Scientist: This site on a YlxR domain-containing protein from Bacillota is crowded with lysines and arginines, whose charged tips sit on long, greasy stems. How does an antibody Fv compete with water for such a surface?

The target: MRKIPQRTCIVCGEKIDKKNLIRVVKNKEGEVFYDPTGKANGRGAYLCGSDECTEAILKKNALNRAFKMEIDEAVKLKIMDDVKNAKK

The starting Fv, numbered sequentially along each chain: VH: EVQLVQSGAEVKKPGESLKISCKGSGYDFDDHDIGWVRQMPGKGLEWMGLIDPFDSFGEYSPSFQGQVTISADKSITTAYLQWSSLKASDTAMYYCARERGIGHPILESWGQGTLVTVSS VL: DIVMTQTPLSSPVTLGQPASISCRSSQSLSAYNGIYGFSWLQQRPGQPPRLLIYEVSTRASGVPDRFSGSGAGTDFTLKISRVEAEDVGVYYCMQTDGYPETFGGGTKVEIK

Predicted starting complex, target first:
């Protein structure tokens, strides 16, 4: 059996199996978006899916630090909403 | 134990190509970025860029964009720094370092360095 | 680019006396939850850099408690409470909150 890769949550630092992590991607064009497929091209930032870590997308600027760029509040809000809707 | 073992010192001439390596062990290679740092003789440290081996994503400091290629081969847990055409100004010590992860960009472990000397 | 300016450039210190190294960033670092991507590295003569302190004030594993870090915003400090012979080397600050990542110019600590 192949070992399932783990990733570190950008907020809390916990290692969680990739299938349980939420992926947000920055592509080569600098666009930042929620990636439900796990396959979008770009650099992935991962979240554990807890309410606190999901809120950090908007309220704590977690993605700004992870991607080292300014991200429009509207973009962060859309990402947070997409993540919340995917957890339903 | 986490280890980063770099390839040996290189003596090259201007215009030659070069690929130096950084082999990681003691951890899950796919879980961490590998960054590259240049130290010119008698000078300080300069960030060159990184490779995320899981996403195969390279990111470069603007000063090094187009000057080097950073890559990785997950099957042998090795990161690479590569020049297509060396210049005398590329003479330096090159370090690789393992980052804890995106969002936690802490350079926890360092390779021993690879001295590259480029002279005509 | 965020410029990291270290002072002093050289710090000759009598063995057993304190040393203090300052690092100033050209713009305020983007704290996350009060935590900065700011580190101190030590490079002993002939050796690779070694992580000393990360997130401004957290000592890396194996780093003696005589090393401490503090600061916020643009002003950061590394202190060595009592300098030992093994502390000789060059100390660098590094920020990883902004793109590109940048280092300070280094501070040489030496025994006089």
């Amino acid at each position: 059996m192949r070992k399932i890769p783990q990733r570190t949550c950008i907020v809390c630092g916990e290692k969680i199996d990739k299938k349980n992590l939420i992926r947000v991607v920055k592509n080569k064009e600098g666009e930042v978006f929620y990636d439900p497929t796990g396959k979008a091209n770009g650099r992935g930032a991962y979240l554990c899916g807890s309410d606190e870590c999901t809120e950090a997308i908007l309220k704590k600027n977690a993605l700004n630090r992870a991607f080292k760029m300014e991200i429009d509040e509207a973009v962060k809000l859309k990402i947070m909403d997409d993540v919340k809707n995917a957890k339903k | 134990e986490v280890q980063l073992v770099q390839s040996g010192a290189e003596v090259k001439k201007p215009g030659e190509s070069l690929k130096i390596s950084c082999k990681g062990s003691g951890y899950d290679f796919d879980d961490h970025d590998i960054g590259w740092v240049r130290q010119m003789p008698g000078k300080g440290l300069e960030w060159m860029g990184l490779i995320d081996p899981f996403d195969s994503f390279g990111e470069y400091s603007p000063s090094f964009q187009g000057q080097v290629t950073i890559s990785a081969d997950k099957s042998i847990t090795t990161a690479y720094l590569q020049w297509s055409s060396l210049k005398a100004s590329d003479t330096a010590m090159y370090y690789c370092a393992r980052e804890r992860g995106i969002g936690h960009p802490i350079l926890e472990s360092w390779g021993q360095g690879t001295l590259v000397t480029v002279s005509s | 680019d965020i410029v990291m300016t270290q002072t002093p450039l050289s710090s000759p210190v009598t063995l057993g006396q304190p040393a203090s190294i300052s690092c100033r960033s050209s713009q305020s670092l983007s704290a996350y939850n009060g935590i900065y991507g700011f580190s101190w590295l030590q490079q002993r003569p002939g050796q690779p850099p070694r992580l000393l302190i990360y997130e401004v004030s957290t000592r890396a594993s194996g780093v003696p408690d005589r090393f401490s870090g503090s600061g916020a915003g643009t002003d950061f400090t590394l202190k060595i409470s009592r300098v030992e012979a093994e502390d000789v080397g060059v100390y660098y600050c590094m920020q990883t909150d902004g793109y590109p990542e940048t280092f300070g110019g280094g501070t040489k600590v030496e025994i006089k």

Colleague: The structures and binding effects here are all model predictions, not experimental findings.

Scientist: Heavy-chain D30, in CDR-H1, hydrogen-bonds through its backbone to target R7. What happens to binding in the D30T variant?

Colleague: It likely drops sharply. No reliable bound structure emerges, so contacts cannot tell us why.

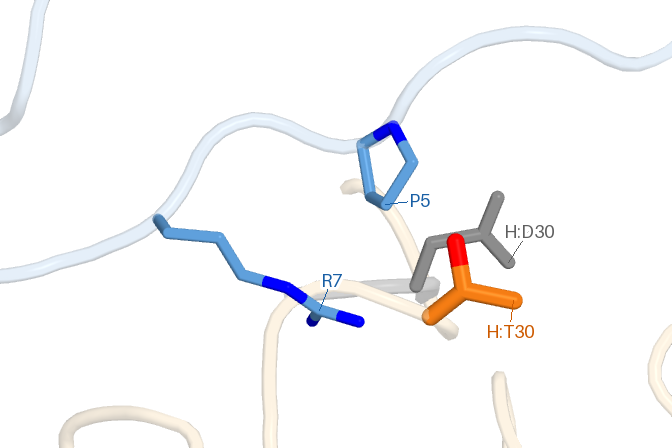
Heavy-chain D30T beside target P5 and R7, with the old side chain gray, the new orange and target residues blue. These views use one predicted model apiece and draw its polar contacts as dashes; the description keeps to bonds found in a majority of the models.

Scientist: Light-chain G98, in CDR-L3, only grazes target K68. How would binding shift with G98L?

Colleague: It would probably strengthen greatly, making this the best design so far. Leucine rests against target M69, plausibly burying nonpolar surface that glycine cannot reach. Heavy-chain E99 also gains a salt bridge to target K68.

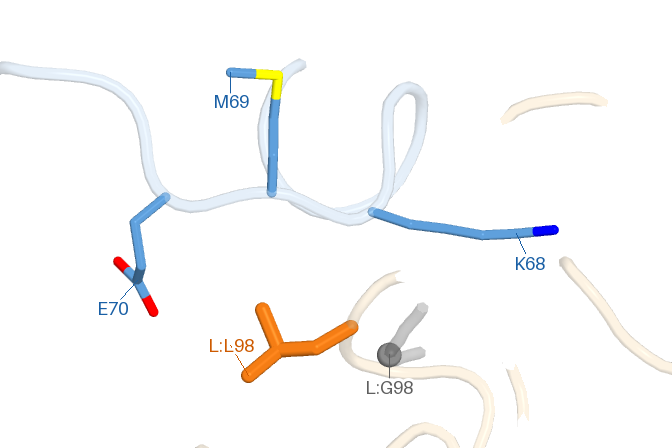
Light-chain G98L beside target K68, M69 and E70.

Scientist: Heavy-chain P105, in CDR-H3, lies against target K68. Would P105G be preferred over the best design so far?

Colleague: No, neither is predicted to bind better, so proline stays. Glycine hardly reaches that lysine, but heavy-chain H104 now meets target R65, perhaps compensating.

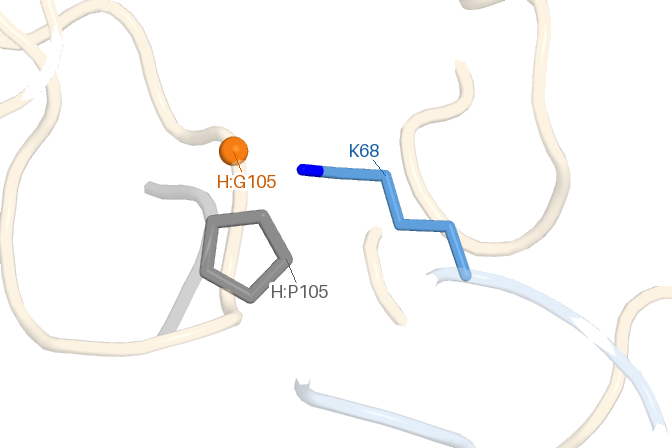
Heavy-chain P105G beside target K68.

Scientist: Heavy-chain D31 forms salt bridges with target R7 and K15 and hydrogen-bonds to T8. Light-chain N33 touches target K60. What happens with heavy-chain D31A plus light-chain N33Y?

Colleague: Binding likely falls steeply. Alanine holds no steady contact, while tyrosine lies against target K59 and K60. I suspect the lost aspartate network, though neither substitution is isolated.

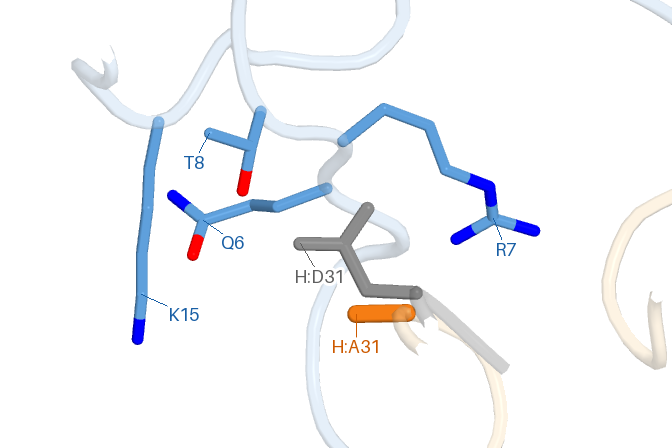
Heavy-chain D31A beside target R7, T8 and K15.

Scientist: Heavy-chain D28 pairs with target K15, and heavy-chain I102 touches target I10. How would binding shift with D28W/I102D?

Colleague: It would likely weaken greatly. Tryptophan meets target K3, the new aspartate meets target T8, and heavy-chain D31 loses its bridge to target R7. Removing one charge and putting another at a nonpolar contact could both hurt.

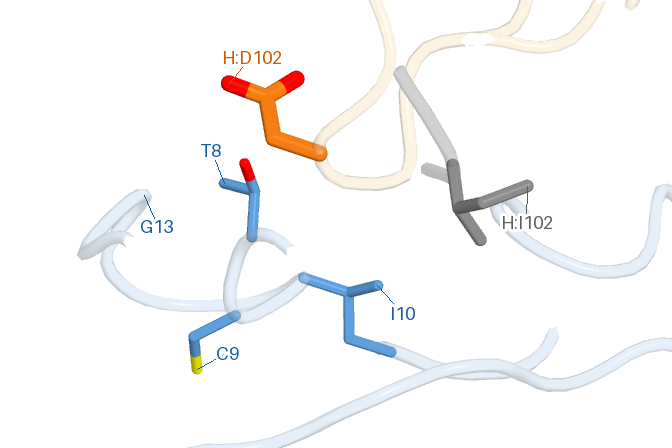
Heavy-chain I102D near target T8 and I10, with the old binder laid onto the new pose.

Scientist: Heavy-chain D33 bridges to target R43, and light-chain L98 covers target M69. Would heavy-chain D33G with light-chain L98E be preferred?

Colleague: No, predicted binding is about equal, and neither is kept. Both new residues only brush the target. Heavy-chain E99 switches from target K68 to R43 while heavy-chain E59 picks up that lysine, so neighboring acids may fill the gap.

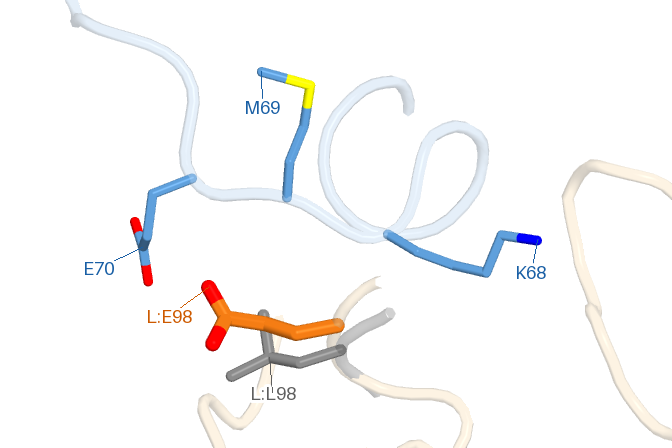
Light-chain L98E beside target K68, M69 and E70.

Scientist: In CDR-L1, light-chain Y32 touches target N61, N64 and R65 and hydrogen-bonds to E70, while light-chain N33 meets target K60. Light-chain Y99 shares a backbone hydrogen bond with target K68. What happens with Y32I/N33E/Y99L?

Colleague: Binding likely goes up, and all three carry forward. Isoleucine retains target R65, glutamate touches target K60 without a salt bridge, and leucine keeps the backbone bond while nestling against target K68. That packing or the added negative charge may help, but the credit cannot be divided.

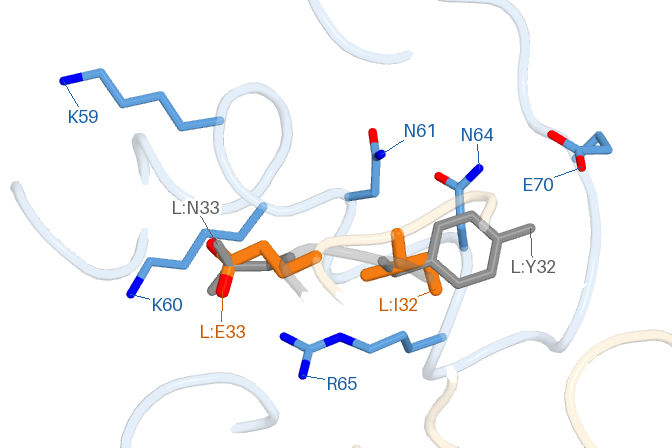
Light-chain Y32I/N33E near target K60, N61, R65 and E70.

Scientist: Heavy-chain G101, in CDR-H3, has no lasting target contact. How would binding shift with G101N?

Colleague: It would probably not shift, so glycine stays. Asparagine hydrogen-bonds to target T8, but light-chain E33 loses target K60. The new bond may merely repay the cost of displacing water.

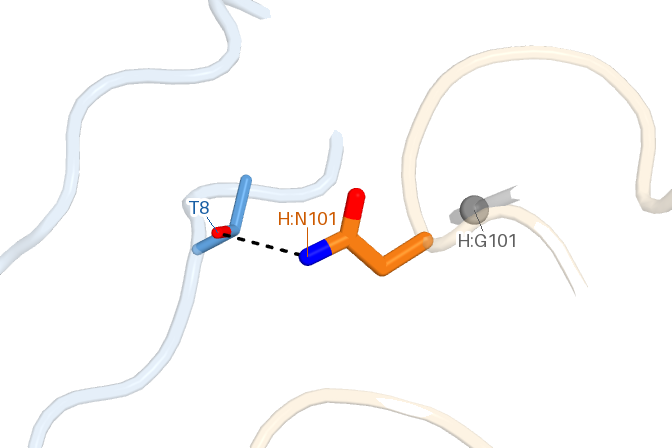
Heavy-chain G101N beside target T8.

Scientist: Heavy-chain D33 pairs with target R43, heavy-chain D52 in CDR-H2 with target R7 and R43, and light-chain L98 touches target M69. Would heavy-chain D33Q/D52G plus light-chain L98I be preferred?

Colleague: No, the best design so far is predicted to bind far better. Isoleucine still covers the methionine, but glutamine only skims target R43 and glycine holds nothing. Stripping both acids from these arginines is the likeliest cause.

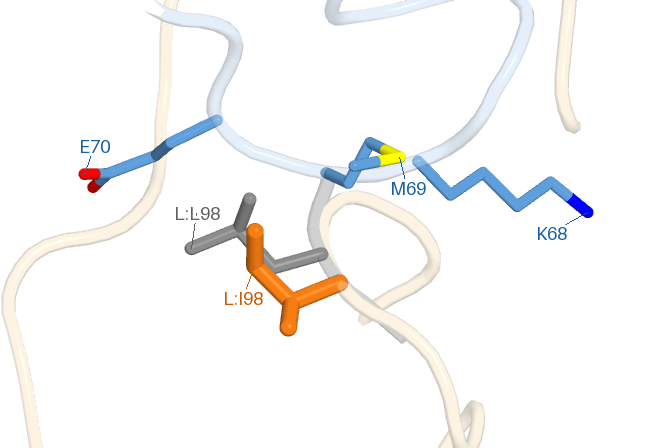
Light-chain L98I beside target K68, M69 and E70.

Scientist: Heavy-chain D30 has its backbone bond to target R7. Heavy-chain D55, in CDR-H2, bridges to target R23 and hydrogen-bonds to target Y46 and the G44 backbone. What happens with D30E/D55N?

Colleague: Binding likely goes down. Glutamate gains a salt bridge to target R7, but asparagine makes only glancing contacts. The new ion pair apparently cannot offset the lost network.

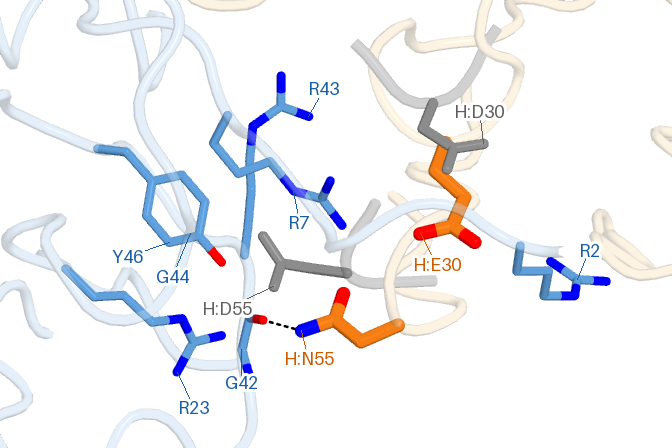
Heavy-chain D30E/D55N near target R7, R23, G44 and Y46.

Scientist: Heavy-chain I102 touches target I10 and A66, while light-chain T96 scarcely reaches target K68. How would binding shift with heavy-chain I102V and light-chain T96N?

Colleague: It would probably hold level, and neither carries forward. Valine still meets target I10 and asparagine stays peripheral, suggesting a smaller nonpolar side chain suffices in CDR-H3.

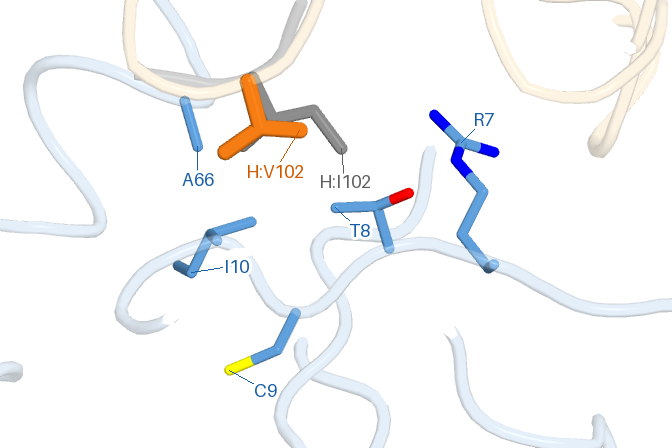
Heavy-chain I102V near target I10 and A66.

Scientist: Heavy-chain D33 and E59 pair with target R43 and K26, respectively. Would D33G/E59Q be preferred?

Colleague: No, it is expected to bind less well. Both bridges go, although glutamine hydrogen-bonds to target R43 and heavy-chain E99 again pairs with that arginine. Since D33G is tolerated alongside light-chain L98E, losing two acids without adding one may be the trouble.

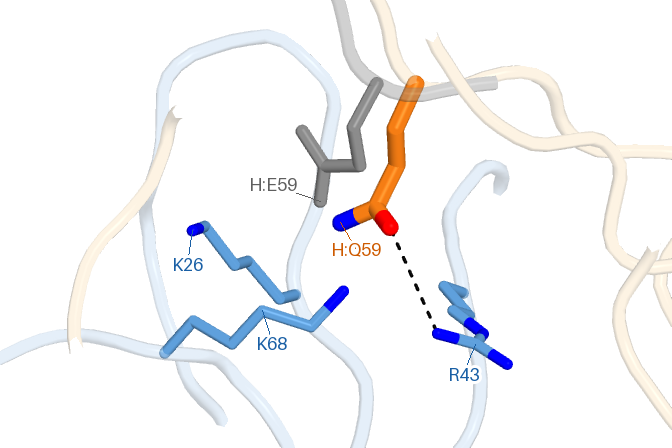
Heavy-chain E59Q near target K26, R43 and K68.

Scientist: Back to heavy-chain D55, with its bonds to target R23, G44 and Y46. What happens with D55N alone?

Colleague: Binding likely declines. Asparagine hydrogen-bonds to target R23 instead of forming a salt bridge, and the other two bonds disappear. The side chains are similar in size, so this position appears to need the carboxylate, with its charge and two accepting oxygens.

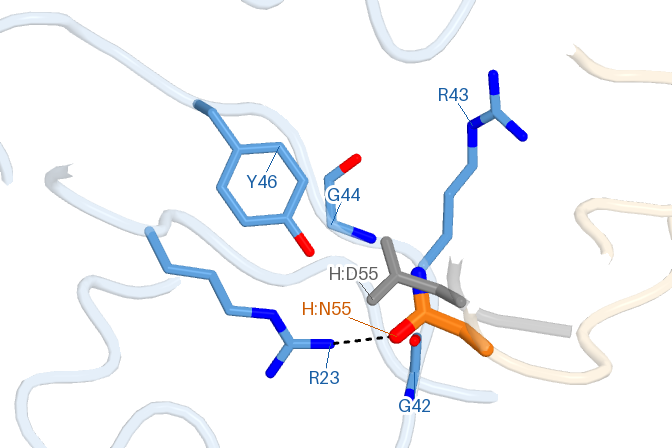
Heavy-chain D55N beside target R23, G44 and Y46.

Scientist: Heavy-chain D52 bridges target R7 and R43, and light-chain L99 lies against target K68. How would binding shift with heavy-chain D52W and light-chain L99A?

Colleague: It would likely weaken. Tryptophan leans on target R43 but forms neither bridge, and alanine keeps only the backbone bond to target K68. Either loss could contribute.

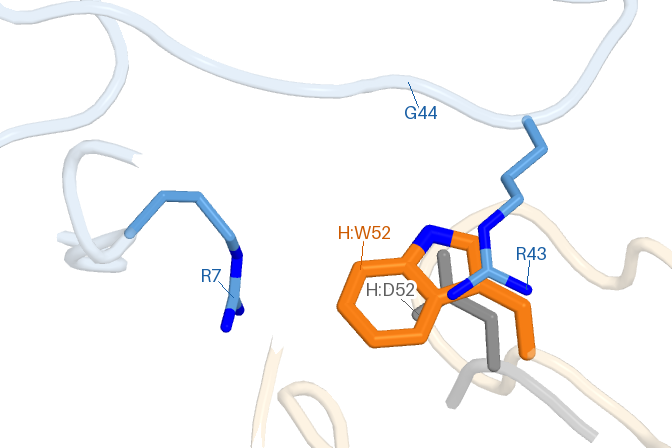
Heavy-chain D52W beside target R7, R43 and G44.

Scientist: Heavy-chain G101 has no steady partner, and light-chain A31, in CDR-L1, grazes target N61. Would heavy-chain G101N with light-chain A31N be preferred?

Colleague: Yes, it is predicted to bind better, and both are kept. Heavy-chain N101 again bonds to target T8, and heavy-chain I102 shifts onto target V11 and C12. G101N alone makes no clear difference, so A31N seems to matter, independently or in combination. Yet light-chain N31 holds no steady contact, leaving its role unexplained.

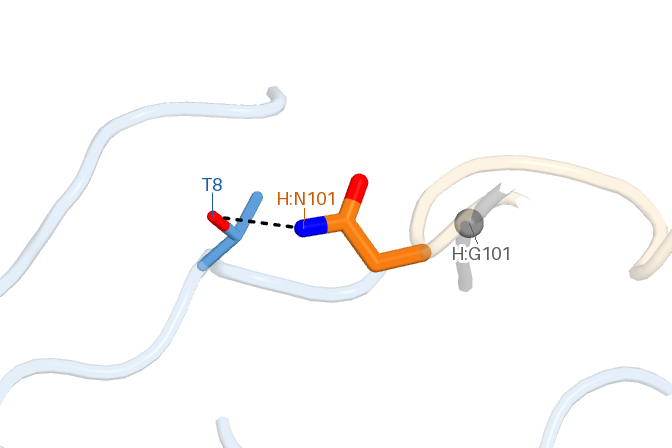
Heavy-chain G101N beside target T8.

Scientist: Which design is best overall?

Colleague: That last one, with a confidently modelled interface and predicted binding far better than the start. It carries heavy-chain G101N and light-chain A31N/Y32I/N33E/G98L/Y99L.

Its sequence: VH: EVQLVQSGAEVKKPGESLKISCKGSGYDFDDHDIGWVRQMPGKGLEWMGLIDPFDSFGEYSPSFQGQVTISADKSITTAYLQWSSLKASDTAMYYCARERNIGHPILESWGQGTLVTVSS VL: DIVMTQTPLSSPVTLGQPASISCRSSQSLSNIEGIYGFSWLQQRPGQPPRLLIYEVSTRASGVPDRFSGSGAGTDFTLKISRVEAEDVGVYYCMQTDLLPETFGGGTKVEIK

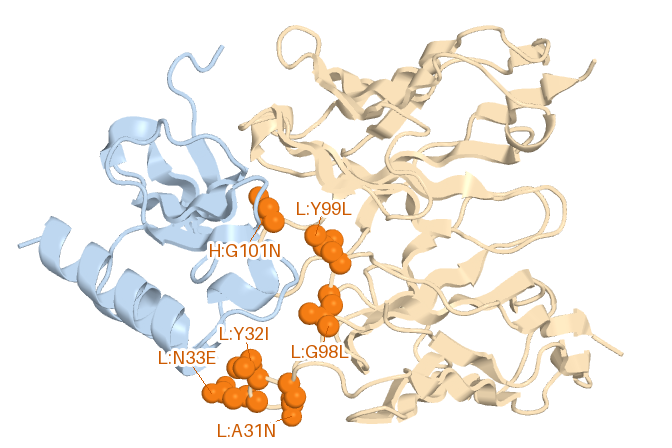
The final complex, with the target pale blue, the binder pale orange and substituted side chains as orange spheres.

Scientist: So what does this target want from a binder?

Colleague: The predictions favor carboxylates facing its basic residues: heavy-chain D28 at target K15, heavy-chain D31 and D52 around target R7 and R43, heavy-chain D55 at target R23, and heavy-chain E59 at target K26. Among these, only D55 is tested alone. Heavy-chain F54 and F57 supply aromatic packing, and heavy-chain E99 and light-chain E101 hold target K68, though none of those is varied.

They also favor nonpolar side chains at light-chain 98, against target M69, and more tentatively at light-chain 99 and heavy-chain 102. Keep the asparagines at heavy-chain 101 and light-chain 31 together. Avoid threonine at heavy-chain 30, an amide at heavy-chain 55, probably a charge at heavy-chain 102, and removing acids where no neighbor can take over.